Engineer: The target is a DUF1830 domain-containing protein from Cyanophyceae: MFSSCPSNCPENILCSYTNHTQKVQIGRISNVTNWYLERVIFPGQRLVFEAPPQAELEIYTSSFSSAILAERIRCEQLEC

The starting nanobody, numbered sequentially like the target, is: QVQLVESGGGLVQAGGSLRLSCAASGITVSRDDMGWYRQAPGKERELVAGIDGIDGSIYYADSVKGRFTISRDNAKNTVYLQMNSLKPEDTAVYYCAALRLAGDYTFYWGQGTQVTVSS

Here is the predicted structure of the unmutated complex.
């Protein structure tokens, strides 16, 4: 059990993102050297993750045959 | 080449059960994200159940929770949807779907299998 925002997390912050749509989304972080995240986020699902504050979470939303980039969010904006 | 082949649909009375199967090739059901969608006439295709390929987490739409169960058999490379306590509202074409995260985010669809629930 952790507190929501551990004080000893020097480069990482605790983040939360919720898929408020009825479509499958994919969350991706690839803009930070040696740090990577790629996860499916089901409708209504909350994704909790630790990331550097400079990381950008890309949200791809499903569209019939593929997923299209819909949003790019700085992880500091997702801090718990 | 990815192929998904659904089977197990049919006509069933309300309260009955059906088990759908999705035989997959060109993907690995134990690694890729798999799901079942359905589409009723005049409605958009909706996600019914899904399995996350990374940690095996399972999603169910609210309308089917407690009645439907998604599962996979890795040896047969097959995904199942056990549908219990069926209602007329469950009548739809059911599609198996796969999403590969390694590469472009392409969805792969089966041809669909009809499920009809009579009252």

Where does it sit?

Analyst: On a patch of strands and loops combining hydrophobic residues, such as the target's Ile26 and Phe42, with charged ones, including Glu38 and Arg39. Structures and outcomes alike come from modelling, not measurement.

Engineer: Is the D33N, T106Y mutant predicted to be a poorer binder than the start?

Analyst: No, a better one, and it becomes the current lead. CDR1 residue 33 still rests against target Val40, and CDR3 residue 106 still grazes target Ser65. Removing a charge beside valine may help, but neither mutation is isolated.

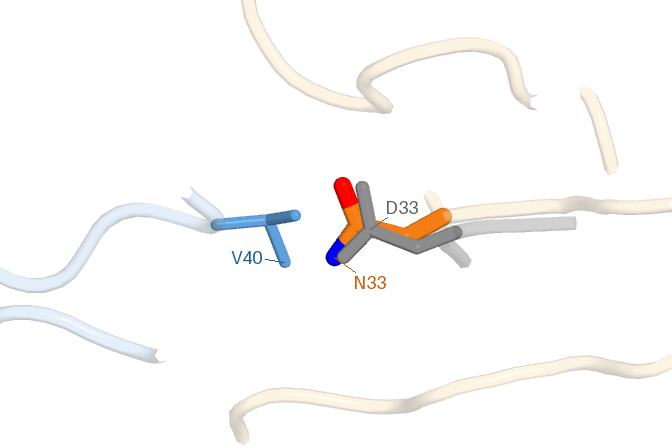
D33N beside Val40, with old side chains gray, new ones orange and target residues blue. Only one of the repeated predictions is pictured each time, with dashes for its possible hydrogen bonds; the description keeps to bonds found in a majority of the models.

Engineer: Does Y105F in CDR3 weaken the predicted interaction?

Analyst: No, it tightens, making this the current lead. The ring loses its hydrogen bond to target Glu38, keeps Ile26 and Tyr60, and lies against Arg28 and Ala67. The binder's Gly103 backbone now bonds to Glu38, perhaps making the hydroxyl dispensable.

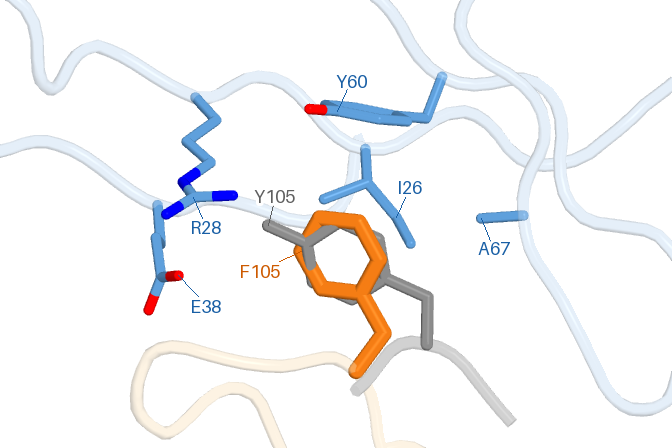
Y105F with target Ile26, Arg28, Glu38, Tyr60 and Ala67.

Engineer: Are I51Q, D52Y and L101F likely to strengthen binding?

Analyst: No, they probably weaken it greatly. Previously, the binder's Asp52 forms a salt bridge with target Arg39, Ile51 skims Phe42, and Leu101 contacts Ile26, Glu38 and Arg39. The mutant cannot be placed reliably, so its contacts are unknown.

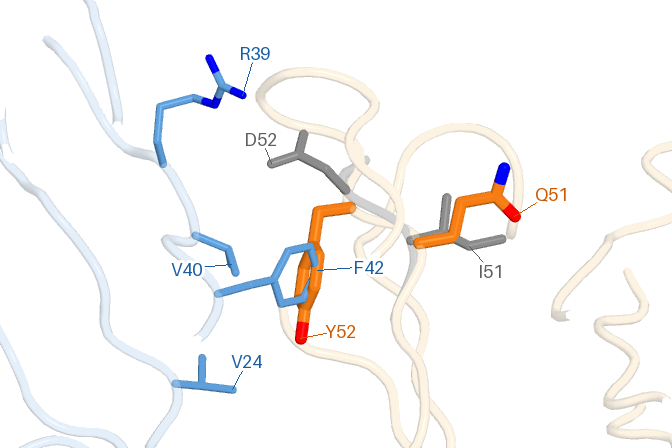
D52Y and I51Q overlaid on the earlier pose, with target Val24, Arg39, Val40 and Phe42.

Engineer: With D52F alone, is the nanobody expected to bind more tightly than the current lead?

Analyst: No, far less tightly, again without a dependable pose. A bulky, neutral ring cannot replace this CDR2 salt bridge to target Arg39.

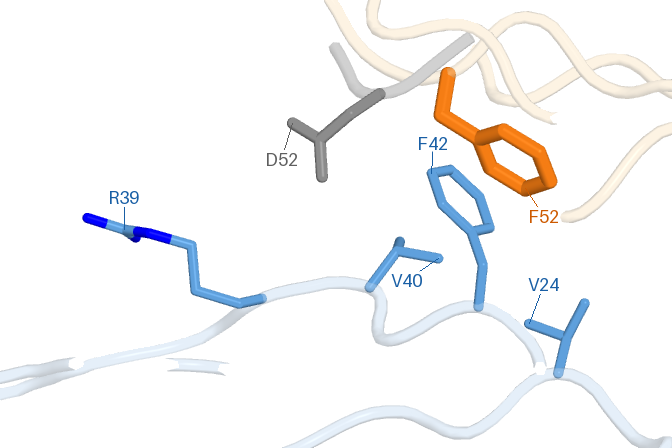
D52F with target Val24, Arg39, Val40 and Phe42.

Engineer: How does predicted affinity change with D52V and D55E?

Analyst: It falls steeply. Both CDR2 aspartates originally pair with target Arg39. Val52 instead touches target Val40 and Phe42, while the longer Glu55 finds no stable partner. Hydrophobic contact apparently cannot repay the lost salt bridges.

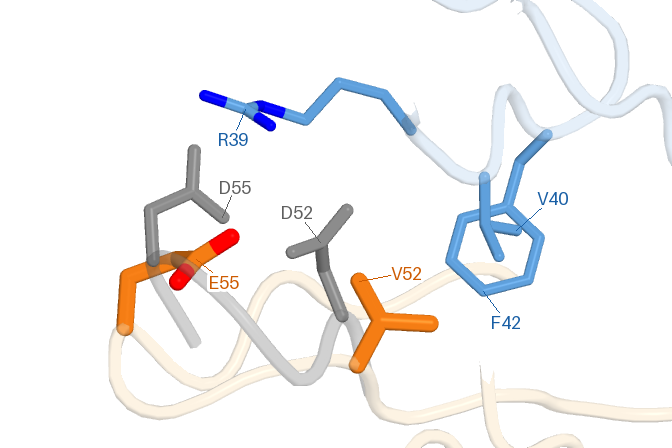
D52V and D55E with target Arg39, Val40 and Phe42.

Engineer: How would you categorise F107L?

Analyst: Affinity-reducing, by prediction. The CDR3 phenylalanine lies along target Ser62, Ser65 and Ser66, whereas leucine only brushes that loop. A broad ring probably covers it better.

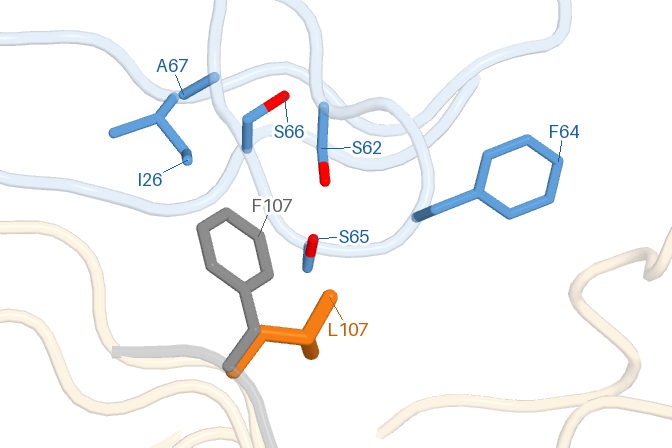
F107L with the target's Ser62 to Ala67 stretch and Ile26.

Engineer: Is the L99Y, F105L mutant modelled as a poorer binder than the current lead?

Analyst: Yes, much poorer. In CDR3, residue 99 trades target Ile26 and Val40 for Val24. Residue 105 keeps Tyr60 and Ala67 but loses Ile26 and Arg28. Both leave Ile26, a plausible cause.

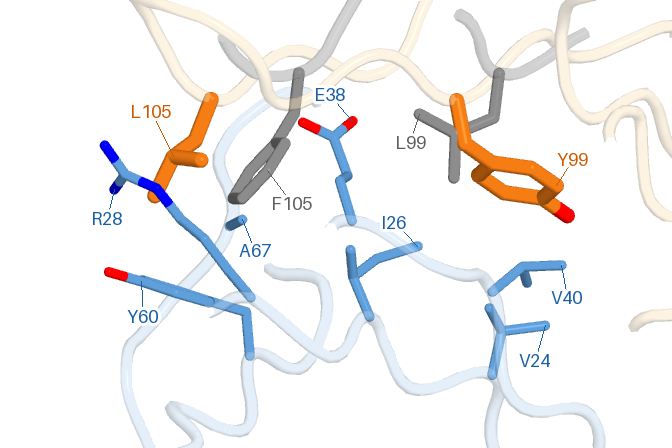
F105L and L99Y with target residues including Val24, Ile26 and Tyr60.

Engineer: Does G103Y weaken the modelled interaction?

Analyst: Yes, it does. This CDR3 backbone switches its hydrogen bond from target Glu38 to Arg28. Glycine may permit a loop shape that residues with side chains disfavor.

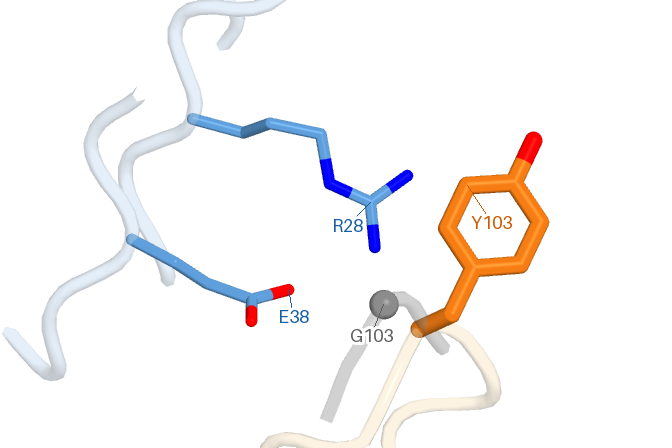
G103Y with target Arg28 and Glu38.

Engineer: Are G103D and D104S likely to strengthen binding?

Analyst: No, they probably weaken it. Residue 103 loses its bond to target Glu38, and residue 104 its faint contact there. The framework's Trp109 also loses its hydrogen bond to the backbone of target Phe64.

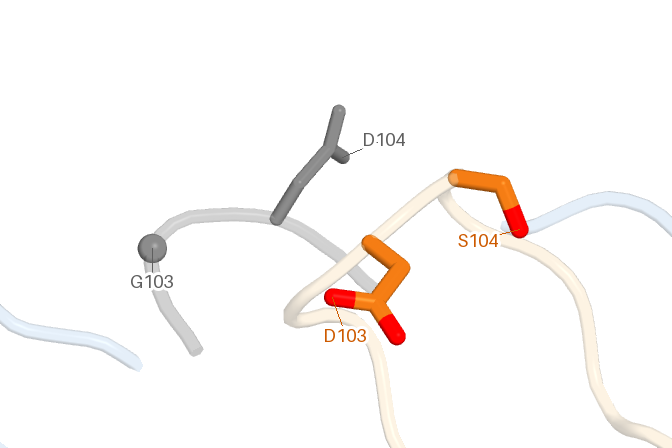
G103D and D104S, with the old binder overlaid on the new pose.

Engineer: With I54Y, S57R and D104S, is binding predicted to be tighter?

Analyst: Yes, and this becomes the current lead. In CDR2, Tyr54 keeps isoleucine's contact with target Arg39. Where Ser57 merely skims target Phe42, Arg57 reaches Gln45 and hydrogen-bonds to the Arg46 backbone. Residue 104 still grazes target Glu38. Arginine's reach may help, though the credit cannot be divided.

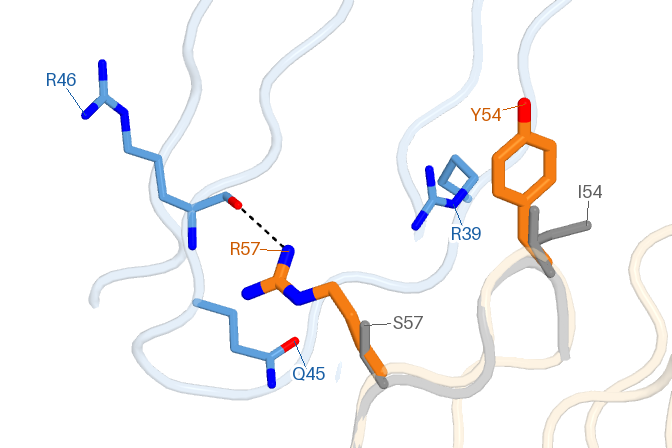
S57R and I54Y with target Arg39, Gln45 and Arg46.

Engineer: Describe the change in predicted affinity from D32Y, Y54G and I58T.

Analyst: It falls sharply. CDR1 residue 32 has no lasting contact either way, and CDR2 residue 58 keeps its backbone bond to target Gln45. Gly54 has no side chain to lay against target Arg39, and CDR3 loses contacts too, which may contribute.

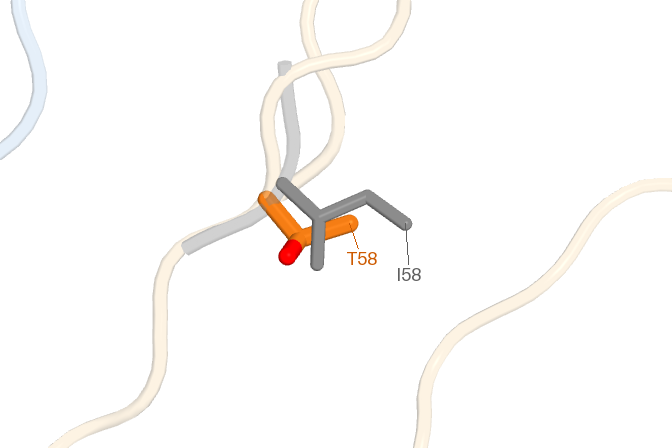
I58T, with no target residue close enough to draw.

Engineer: Categorise Y54I, L101V and G103S.

Analyst: Strongly affinity-reducing in the model. Ile54 still meets target Arg39, but the shorter Val101 reaches only Ile26 and Glu38, losing Arg39. Ser103 drops the bond to target Glu38, again suggesting that glycine suits this position.

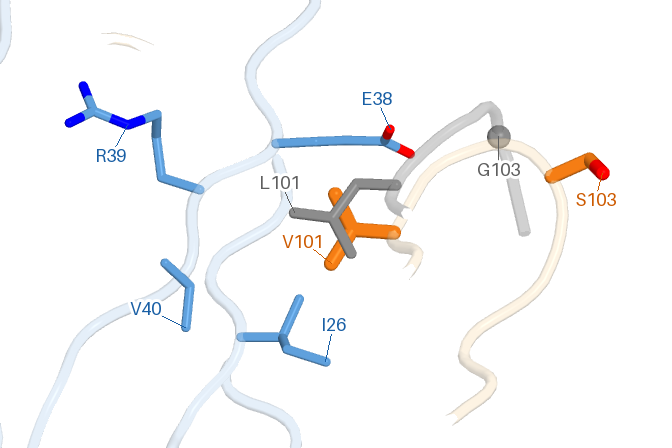
L101V and G103S with target Ile26, Glu38, Arg39 and Val40.

Engineer: Is the Y54F, L101R, F107Y mutant a poorer predicted binder than the current lead?

Analyst: Yes, by a wide margin. Phe54 stays against target Arg39, and Tyr107 shifts toward target Ser62 and Phe64. Arg101 gains a salt bridge to target Glu38, but gives up leucine's Ile26 contact and approaches the positive Arg28, which may repel it.

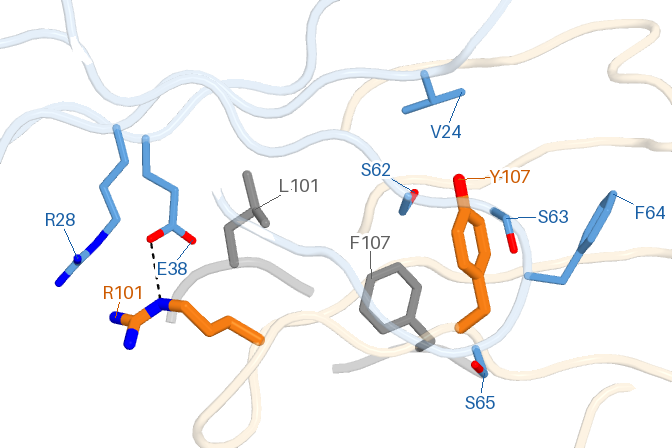
F107Y and L101R with target residues including Arg28, Glu38, Ser62 and Phe64.

Engineer: Does I58T alone weaken the computed interaction?

Analyst: Yes, although its backbone bond to target Gln45 survives. CDR3 rearranges, with Leu99 leaving target Ile26 and Gly103 leaving Glu38. The local contacts don't explain why.

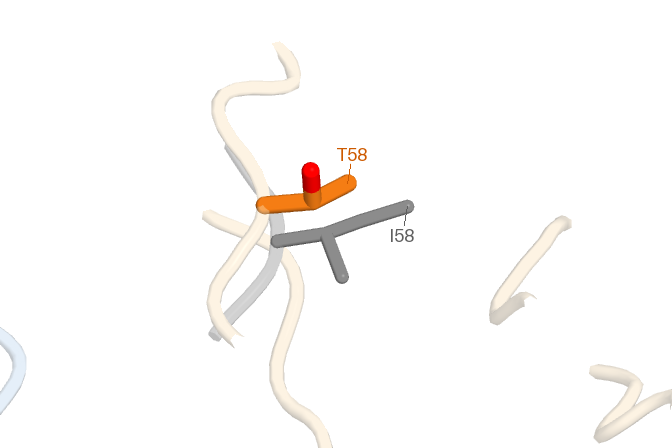
I58T, with no target residue within drawing range.

Engineer: Are I58V, L101I and F105E likely to strengthen binding?

Analyst: No, they probably weaken it, and the pose moves. Val58 keeps the backbone bond to target Gln45. Ile101 retains target Ile26, trades Arg39 for Tyr60 and bonds to Glu38 through its backbone. Glu105 abandons the ring's contacts and just brushes target Ser65, so charge seems ill-suited there.

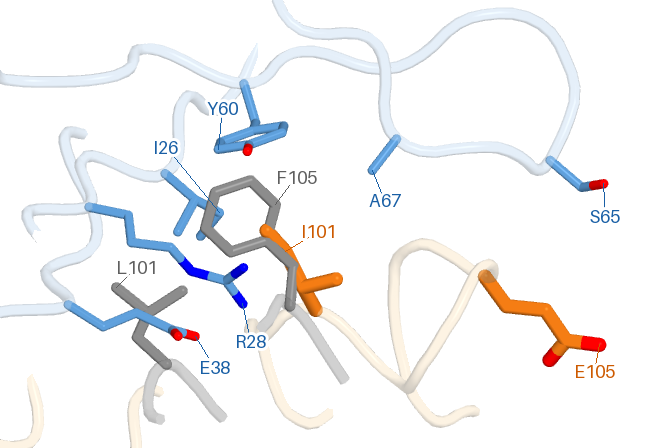
L101I and F105E, with the old binder overlaid on the new pose, near target Ile26, Tyr60 and Ser65.

Engineer: With G50A, Y54F and F107Y, is tighter binding expected?

Analyst: No, looser. In CDR2, Ala50 meets target Phe42 more fully than glycine, and Phe54 stays on Arg39. Tyr107 exchanges its contacts with target Ser65 and Ser66 for Phe64 and a hydrogen bond to Ser62, while the binder's Phe105 loses target Arg28. No single mutation can be blamed.

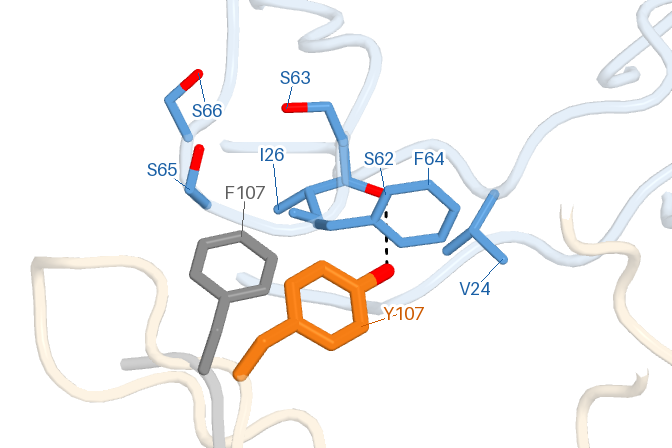
F107Y with the target's Ser62 to Ser66 loop, Val24 and Ile26.

Engineer: Which design is best overall?

Analyst: The one carrying D33N, I54Y, S57R, D104S, Y105F and T106Y, predicted to bind far better than the start, with a confidently modelled interface: QVQLVESGGGLVQAGGSLRLSCAASGITVSRDNMGWYRQAPGKERELVAGIDGYDGRIYYADSVKGRFTISRDNAKNTVYLQMNSLKPEDTAVYYCAALRLAGSFYFYWGQGTQVTVSS

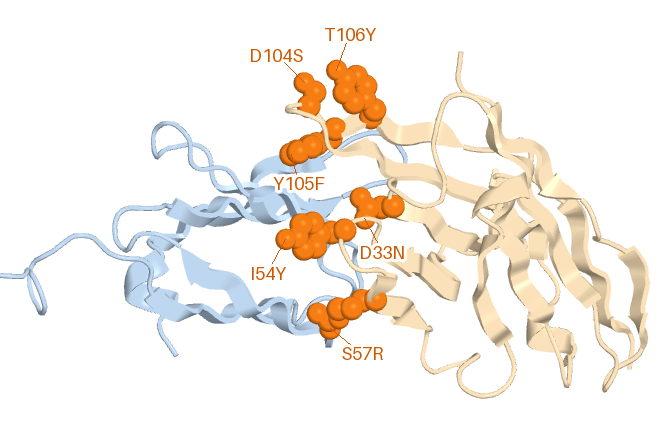
The final complex, target pale blue and binder pale orange, with mutated side chains as orange spheres.

Engineer: What does this target want from a binder?

Analyst: The predictions favor CDR2 aspartates at 52 and 55 pairing with target Arg39, with Asp52 the best supported. The best design also has Tyr54 against that arginine and Arg57 reaching target Gln45, though neither is tested alone.

In CDR3, they favor leucines at 99 and 101 and phenylalanine at 105 around target Ile26, glycine at 103 bonding to Glu38, and phenylalanine at 107 along the serine-rich loop, where the framework's Trp109 meets target Phe64.

They disfavor neutral replacements for the binder's Asp52, side chains at 103, leucine at 107 and threonine at 58. Mutants carrying a charge at 101 or 105 also fare worse, although other mutations accompany those changes.